The target is a DUF5615 domain-containing protein from Streptosporangiales.

Target sequence: MNFLVDENLSPRVAELLTKAGHDAVHVRDLQATRAPDTTIMELAVADSRTIISADTDFGALLAHARATEPSVILVRELMELRPPDLVNVILANLEVLEQHLQTGAIAAFTTGGIRVRALPLR

Starting nanobody, numbered sequentially along the chain: QVQLVESGGGLVQAGGSLRLSCAASGFTFSKSAMYWYRQAPGKEREWVAAILYYLGLDEYADSVKGRFTISRDNAKNTVYLQMNSLKPEDTAVYYCYVVRKKPYWGQGTQVTVSA

Predicted structure:
């Protein structure tokens, strides 16, 4: 899968996803740090990337635009995990999530499980 | 081969105006978001404006809202930055920017605003 790892996560997350056989870049690699979230969404759509972020504001942006992409993986509740552990949690669930993320979804990883909402948001 | 070439910079008195141009080639311009960044001496490069394709928005840094306008001409593969009411703090090298799998920058055009 293609990922864009947001500024609020370590660049190591993108490196580990790439090592696992995915196409992942960090916002720093695109020199888009300090850009607004709307720019991050535009960058993700341009290269068909799923955003991975701790920033819950992407849900509001997707809803306001009635957008069908990009898909977003939210990991705010997992921010205490070290990058290898965070990546392992994501990878362990990708087989179940992949079809949702390819058709447009927000997947929120919580300590109690994963919540998936199809895009566009109502 | 993505190429971006900025032009239109120069020396202007405070309160004046300039229009920057960025000629683009090597990608599907009409379906790409285009961005302006600037870098003042001794400072980090900062985002100034964006003309988004997917979201259909024009966006501006707070420091330039109401004074700068981004636009594009898809027939000429050119993005513009109209800069009005220029201030000395707008003095910087201005860069055109696009992402096509990786970032691409122009060479930059110098804008100098004198008091």
């Amino acid at each position: 899968m293609n990922f864009l790892v947001d500024e609020n996560l370590s660049p190591r997350v993108a490196e580990l996803l790439t090592k696992a056989g995915h196409d992942a870049v960090h916002v720093r690699d695109l020199q888009a740090t300090r850009a607004p979230d709307t720019t991050i969404m535009e960058l993700a759509v341009a290269d068909s990337r799923t955003i991975i972020s701790a920033d819950t504001d992407f849900g509001a942006l997707l809803a306001h635009a009635r957008a069908t992409e990009p898909s977003v993986i939210l990991v705010r509740e997992l921010m205490e995990l070290r990058p290898p552990d965070l990546v392992n949690v994501i990878l362990a669930n990708l087989e179940v999530l992949e079809q949702h993320l390819q058709t447009g979804a927000i997947a929120a990883f919580t300590t109690g499980g994963i919540r998936v909402r199809a895009l566009p948001l109502r | 081969q993505v190429q971006l070439v900025e032009s239109g910079g120069g020396l202007v008195q405070a309160g004046g105006s300039l229009r920057l141009s960025c000629a683009a080639s090597g990608f599907t311009f009409s379906k790409s978001a285009m961005y302006w960044y600037r870098q003042a001496p001794g400072k980090e490069r900062e985002w100034v404006a964006a003309i988004l394709y997917y979201l259909g928005l024009d966006e501006y840094a707070d420091s330039v809202k109401g004074r700068f306008t981004i636009s594009r001409d898809n027939a000429k593969n050119t993005v513009y930055l109209q800069m009005n009411s220029l201030k000395p703090e707008d003095t910087a090298v201005y860069y055109c920017y696009v992402v096509r799998k990786k970032p691409y920058w122009g060479q930059g055009t110098q804008v100098t605003v004198s008091a």

All structures and binding outcomes here are predictions, with no experimental measurements behind them.

## Step 1: L57→M

The binder's L57, in CDR2, only grazes target T38. In the L57→M variant, the predicted hold on the target is about the same. Methionine does settle against T38, but exchanging one flexible hydrophobic side chain for another at this marginal site seems to add little. The starting design remains the parent, the best design so far.

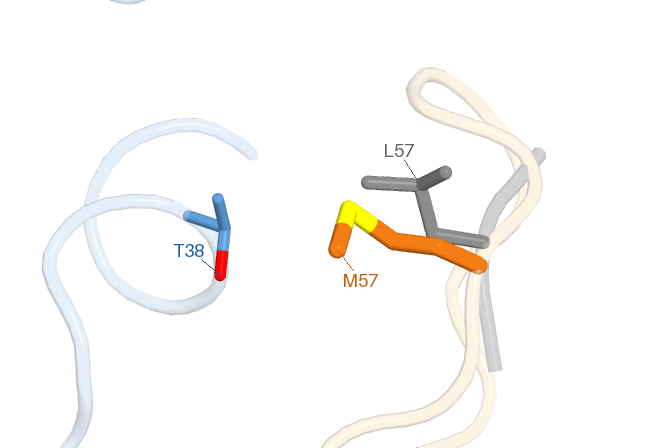
L57→M beside target T38, with the old side chain gray, the new one orange and target residues blue. In every panel, a dashed line is a polar contact in that particular model; the text follows the consensus of the predictions, so the two can differ.

## Step 2: Y54→H

In CDR2, binder Y54 lies against target V45, A67 and E69. Its backbone hydrogen-bonds to target E42, and it also bonds to the backbone of E69. Y54→H is worth noting because it impairs predicted binding. No reliable bound structure emerges. Histidine is shorter and more polar, so it may fail to cover the same surface or reach E69. Tyrosine stays.

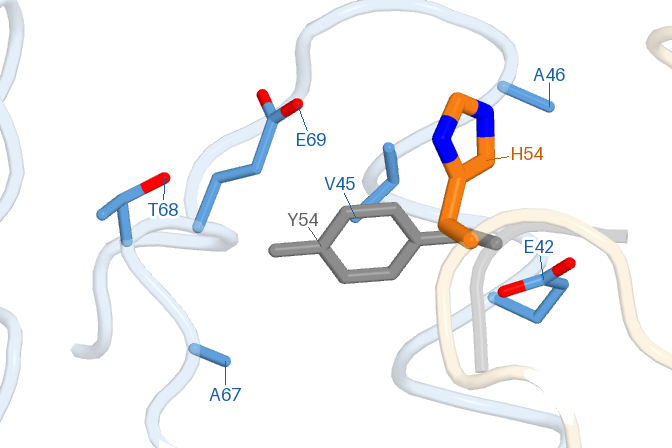
Y54→H with target E42, V45, A46, A67, T68 and E69.

## Step 3: Y35→W

Binder Y35, in CDR1, rests on the target's helical residues T39 and L43. The Y35→W variant looks like a far better binder than the parent in the model. Tryptophan keeps both contacts, adds packing against target E42 and forms a hydrogen bond to T39. Its larger ring probably covers the helix more fully while still offering a hydrogen-bond donor. This variant becomes the parent.

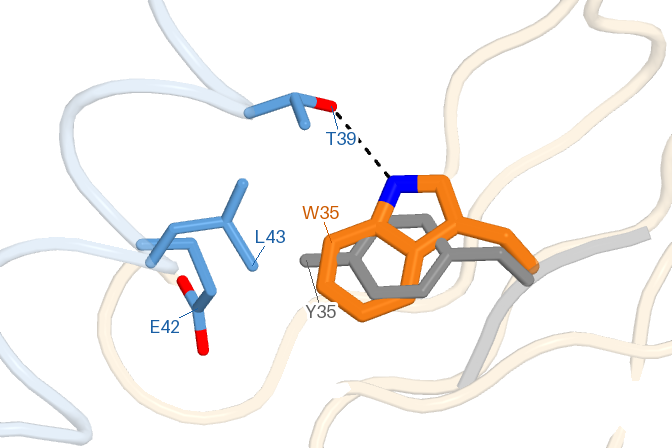
Y35→W with target T39, E42 and L43.

## Step 4: Y53→V

Binder Y53, in CDR2, contacts the target through a backbone hydrogen bond to E42. As a result of Y53→V, predicted affinity falls sharply. That bond survives, but nearby binder L55 loses its packing against target M41. The tyrosine may help shape the loop in a way that small, β-branched valine cannot. The parent is retained.

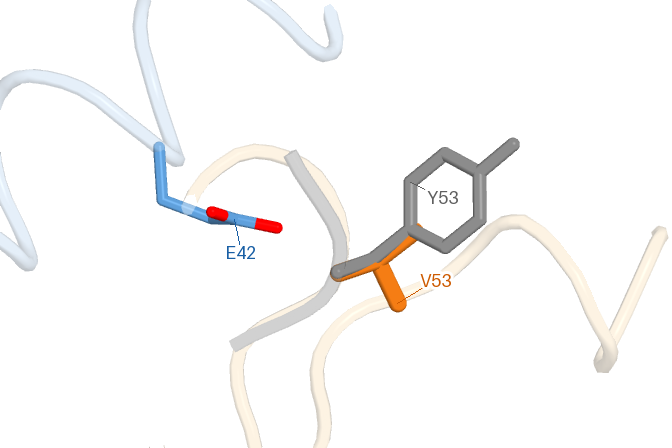
Y53→V beside target E42.

## Step 5: A33→S

The methyl group of binder A33, in CDR1, sits against target E42. The computed outcome of A33→S for target engagement is a large loss. The model cannot place the variant with confidence. Serine adds only a hydroxyl, but a polar group may be costly to bury in a snug spot without a well-placed partner. Alanine stays.

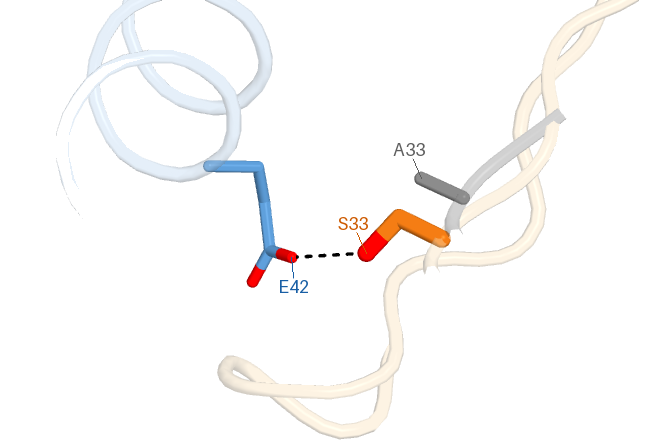
A33→S beside target E42.

## Step 6: W35→R

Binder W35 spans target T39, E42 and L43 and hydrogen-bonds to T39. As a variant of the parent, W35→R is predicted to be a much weaker binder, and its position on the target is uncertain. Arginine could in principle pair with E42, but it lacks the broad aromatic face that tyrosine and tryptophan seem to supply here. Tryptophan is kept.

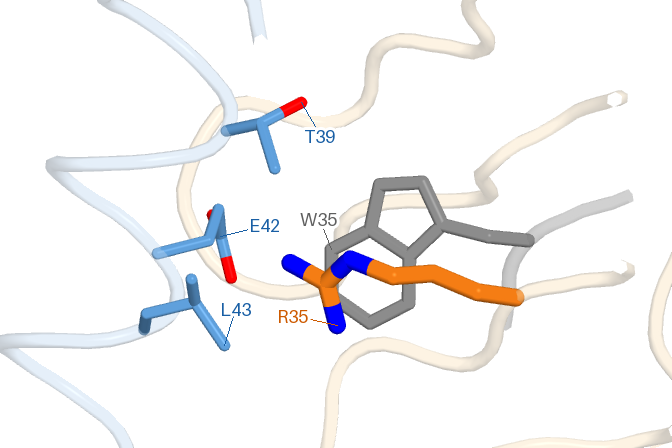
W35→R with target T39, E42 and L43.

## Step 7: Y97→F

At the base of CDR3, binder Y97 hydrogen-bonds to the backbone of target L30. In the Y97→F variant, the modelled hold on the target is stronger. Without the hydroxyl that bond is gone, and the ring packs against target A32 instead. Binder K101 also loses its backbone bond to target D47. Nonpolar ring packing may suit this site better than a partly buried hydroxyl. The new parent carries both W35 and F97.

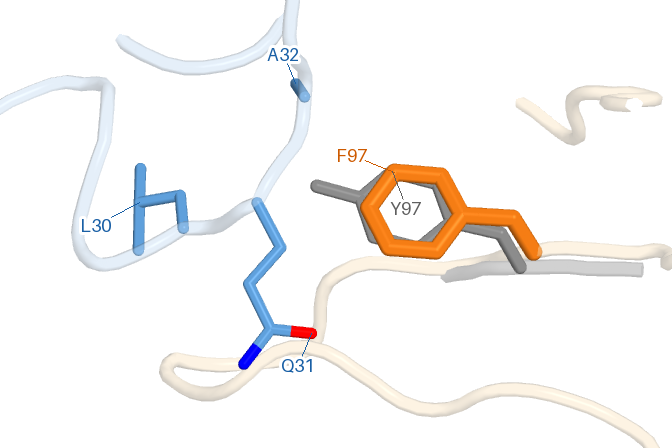
Y97→F with target L30, Q31 and A32.

## Step 8: V99→Y

Binder V99, in CDR3, touches two target leucines, L30 and L43. V99→Y is informative because it severely impairs predicted binding. No dependable arrangement of the complex is found. Valine probably fits a compact hydrophobic space between the leucines, which a tyrosine ring would overfill. The substitution is dropped.

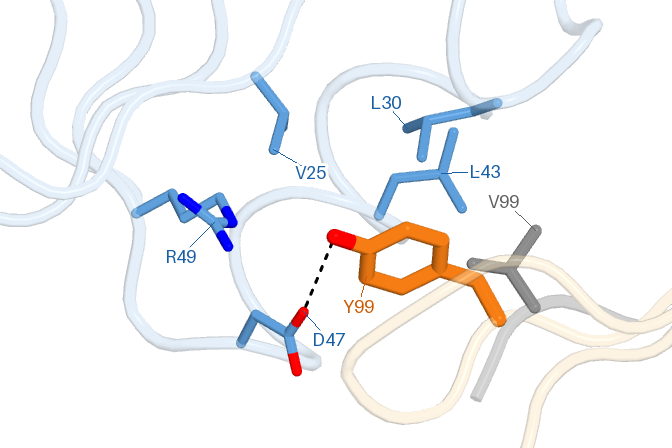
V99→Y with target V25, L30, L43, D47 and R49.

## Step 9: A33→S

Serine is now tried in the parent that carries F97, where binder A33 still rests on target E42. The A33→S variant looks like a far worse binder than the parent in the prediction. Again, no trustworthy bound structure results. The same response in two backgrounds supports a local preference for a small, nonpolar side chain. Alanine stays.

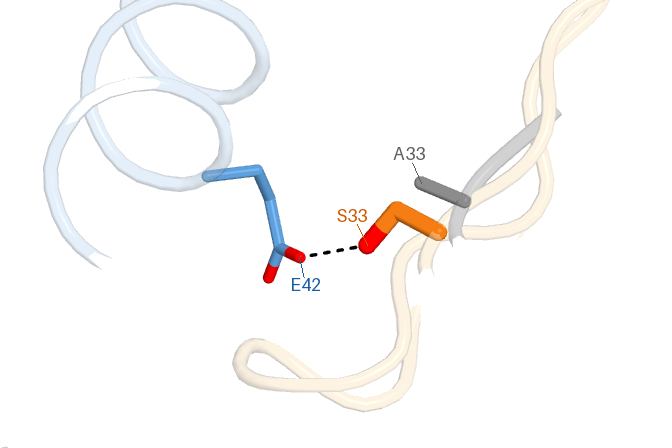
A33→S next to target E42.

## Step 10: Y54→R

In this parent, binder Y54 packs against target V45 and E69 and keeps its hydrogen bonds to E42 and the E69 backbone. As a result of Y54→R, expected affinity drops steeply. The binder's placement becomes uncertain, despite two target glutamates nearby. Taken with histidine, this suggests that tyrosine's shape and reach matter more than a possible charge pair. The parent stands.

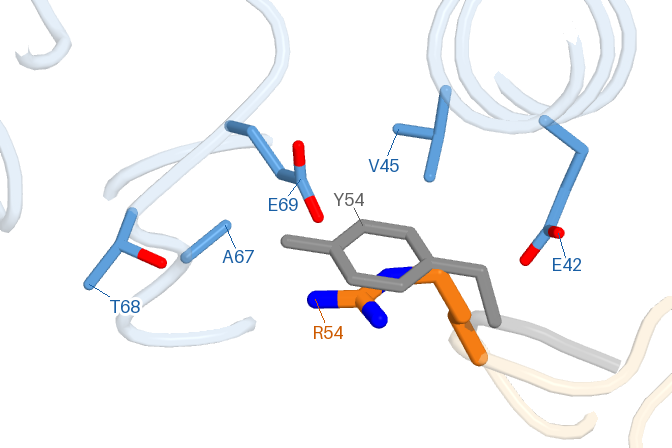
Y54→R with target E42, V45, A67, T68 and E69.

## Step 11: Y53→V

Valine is also retried with F97 present, at a binder position whose contact is still the backbone bond to target E42. The predicted outcome of Y53→V for engagement is a large loss. The bond again persists, but this time binder F97 loses contact with target A32. An indirect effect on how the binder sits is plausible, though the contacts do not establish the cause. Tyrosine remains.

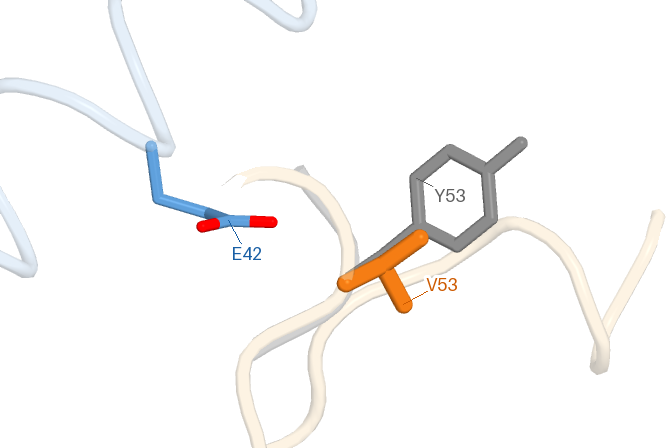
Y53→V next to target E42.

## Step 12: P103→Y

Binder P103, in CDR3, lies against target L30 and Q31. As a variant of the parent, P103→Y is a far weaker binder in the model. It has no well-defined position on the target. Proline likely both constrains the loop and offers a compact surface, whereas tyrosine frees the backbone and adds bulk. Proline is kept.

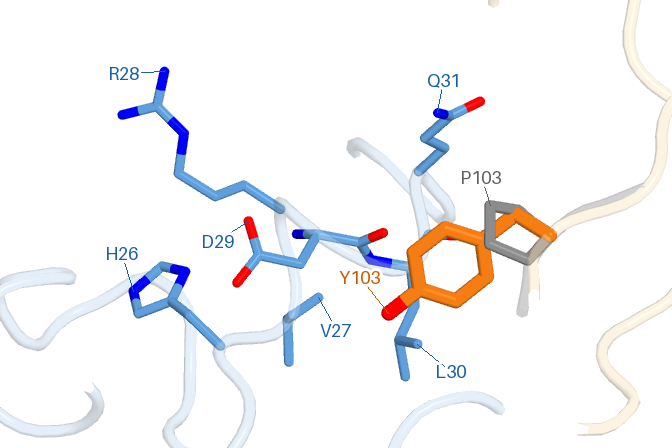
P103→Y with target H26, V27, R28, D29, L30 and Q31, the variant overlaid on the parent's pose.

## Step 13: F97→P

The ring of binder F97 rests on A32, in a target loop. In the F97→P variant, the predicted hold is much weaker. Proline makes no lasting target contact, and binder W35 loses its packing on target E42. New hydrogen bonds, from binder R45 to target Q31 and from the binder's K101 backbone to target D47, do not compensate. Proline probably lacks the reach and may distort the strand leading into CDR3. Phenylalanine stays.

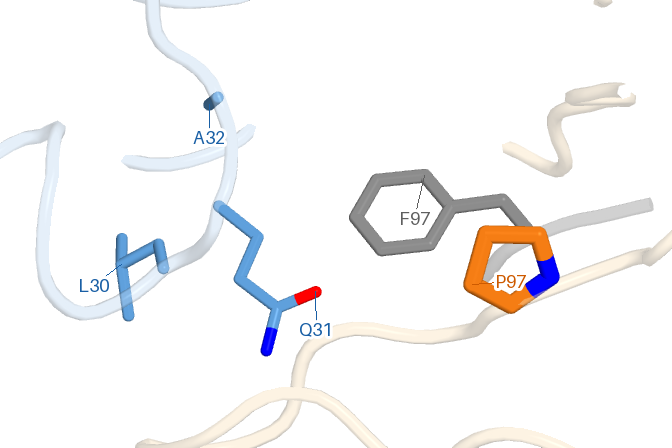
F97→P with target L30, Q31 and A32.

## Step 14: F97→V

Valine next replaces binder F97, the residue that packs on target A32. F97→V is notable because it greatly impairs computed binding. The complex cannot be modelled with confidence. Valine is hydrophobic and suits a strand, so the four residues tried here point to a need for an aromatic ring's size and reach. The parent is retained.

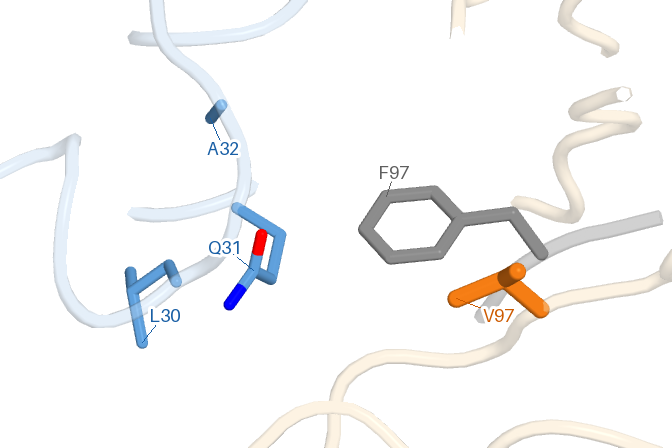
F97→V with target L30, Q31 and A32.

## Step 15: L55→W

Binder L55, in CDR2, packs against target T38 and M41, with a backbone hydrogen bond to E42. The L55→W variant looks like a worse binder than the parent in the prediction. Tryptophan touches target M41, E42, A65 and P70, but the T38 contact and the backbone bond disappear, as does binder Y54's bond to the target's E69 backbone. The bulky ring seems to gain surface by shifting the loop off its hydrogen bonds. Leucine stays.

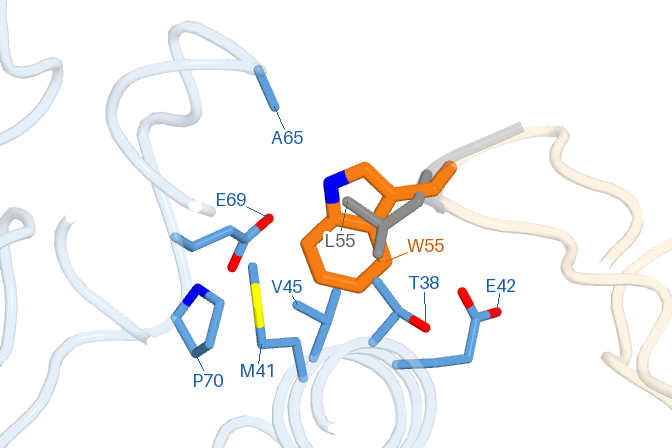
L55→W with target T38, M41, E42, V45, A65, E69 and P70.

## Step 16: E59→L

Binder E59, in CDR2, both touches and hydrogen-bonds to target T38. As a result of E59→L, modelled affinity decreases greatly. Leucine only brushes target T38 and T39. The salt bridge from binder E44 to target R34 and the packing of binder F97 on target A32 are lost, although the binder's K101 backbone regains its bond to target D47. The carboxylate probably helps set the binder's orientation. Glutamate is kept.

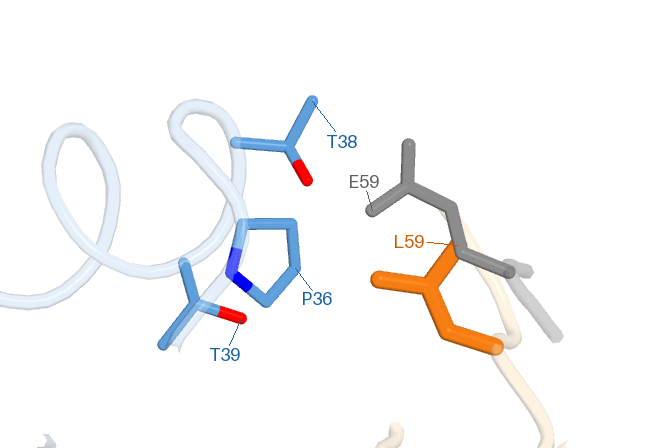
E59→L with target P36, T38 and T39.

## Step 17: L52→V

Binder L52, in CDR2, lies across target T38 and E42. The expected outcome of L52→V for engagement is a large loss. No convincing bound structure is obtained. Valine is one carbon shorter and branches closer to the backbone, so it may leave a gap against the helix. The parent is unchanged.

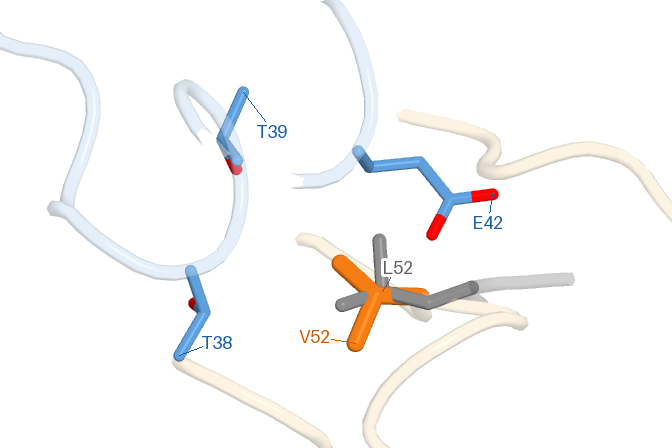
L52→V with target T38, T39 and E42.

## What the predictions favor

The best design carries Y35→W and Y97→F. It is predicted to bind far better than the start, with moderate confidence in the modelled interface.

Final sequence: QVQLVESGGGLVQAGGSLRLSCAASGFTFSKSAMWWYRQAPGKEREWVAAILYYLGLDEYADSVKGRFTISRDNAKNTVYLQMNSLKPEDTAVYYCFVVRKKPYWGQGTQVTVSA

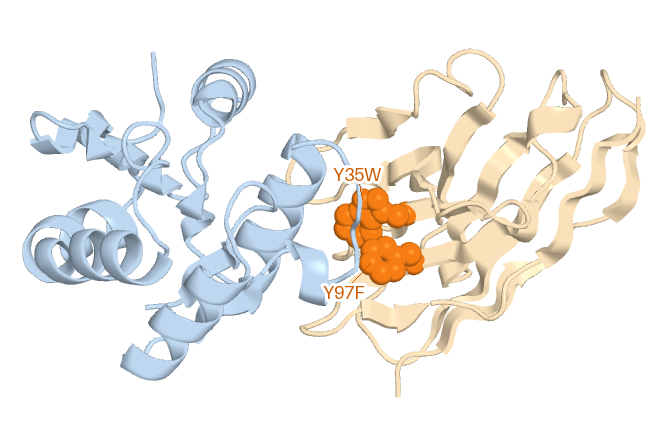
The final complex, with the target pale blue, the binder pale orange and the side chains that differ from the start as orange spheres.

The predictions favor close coverage of the target helix from T38 to V45. On the binder, that means a broad aromatic donor at W35, a small nonpolar A33, leucines at 52 and 55, and a hydrogen-bond acceptor at E59. The backbone of binder residues 53 to 55 engages target E42, with Y53 apparently supporting the loop and Y54 reaching target V45 and E69.

Around target L30 to A32, the model prefers an aromatic ring without a hydroxyl at binder 97, and compact side chains at V99 and P103. Binder framework residues E44, W47 and W105 contact target R34, P36 and Q31, respectively, but remain untested. Binder position 57 accepts leucine or methionine.

The predictions disfavor extra bulk at binder 55, 99 and 103, smaller side chains at 52, 53, 54 and 97, a hydroxyl at 33, a nonpolar replacement at 59, and arginine in place of the rings at 35 and 54.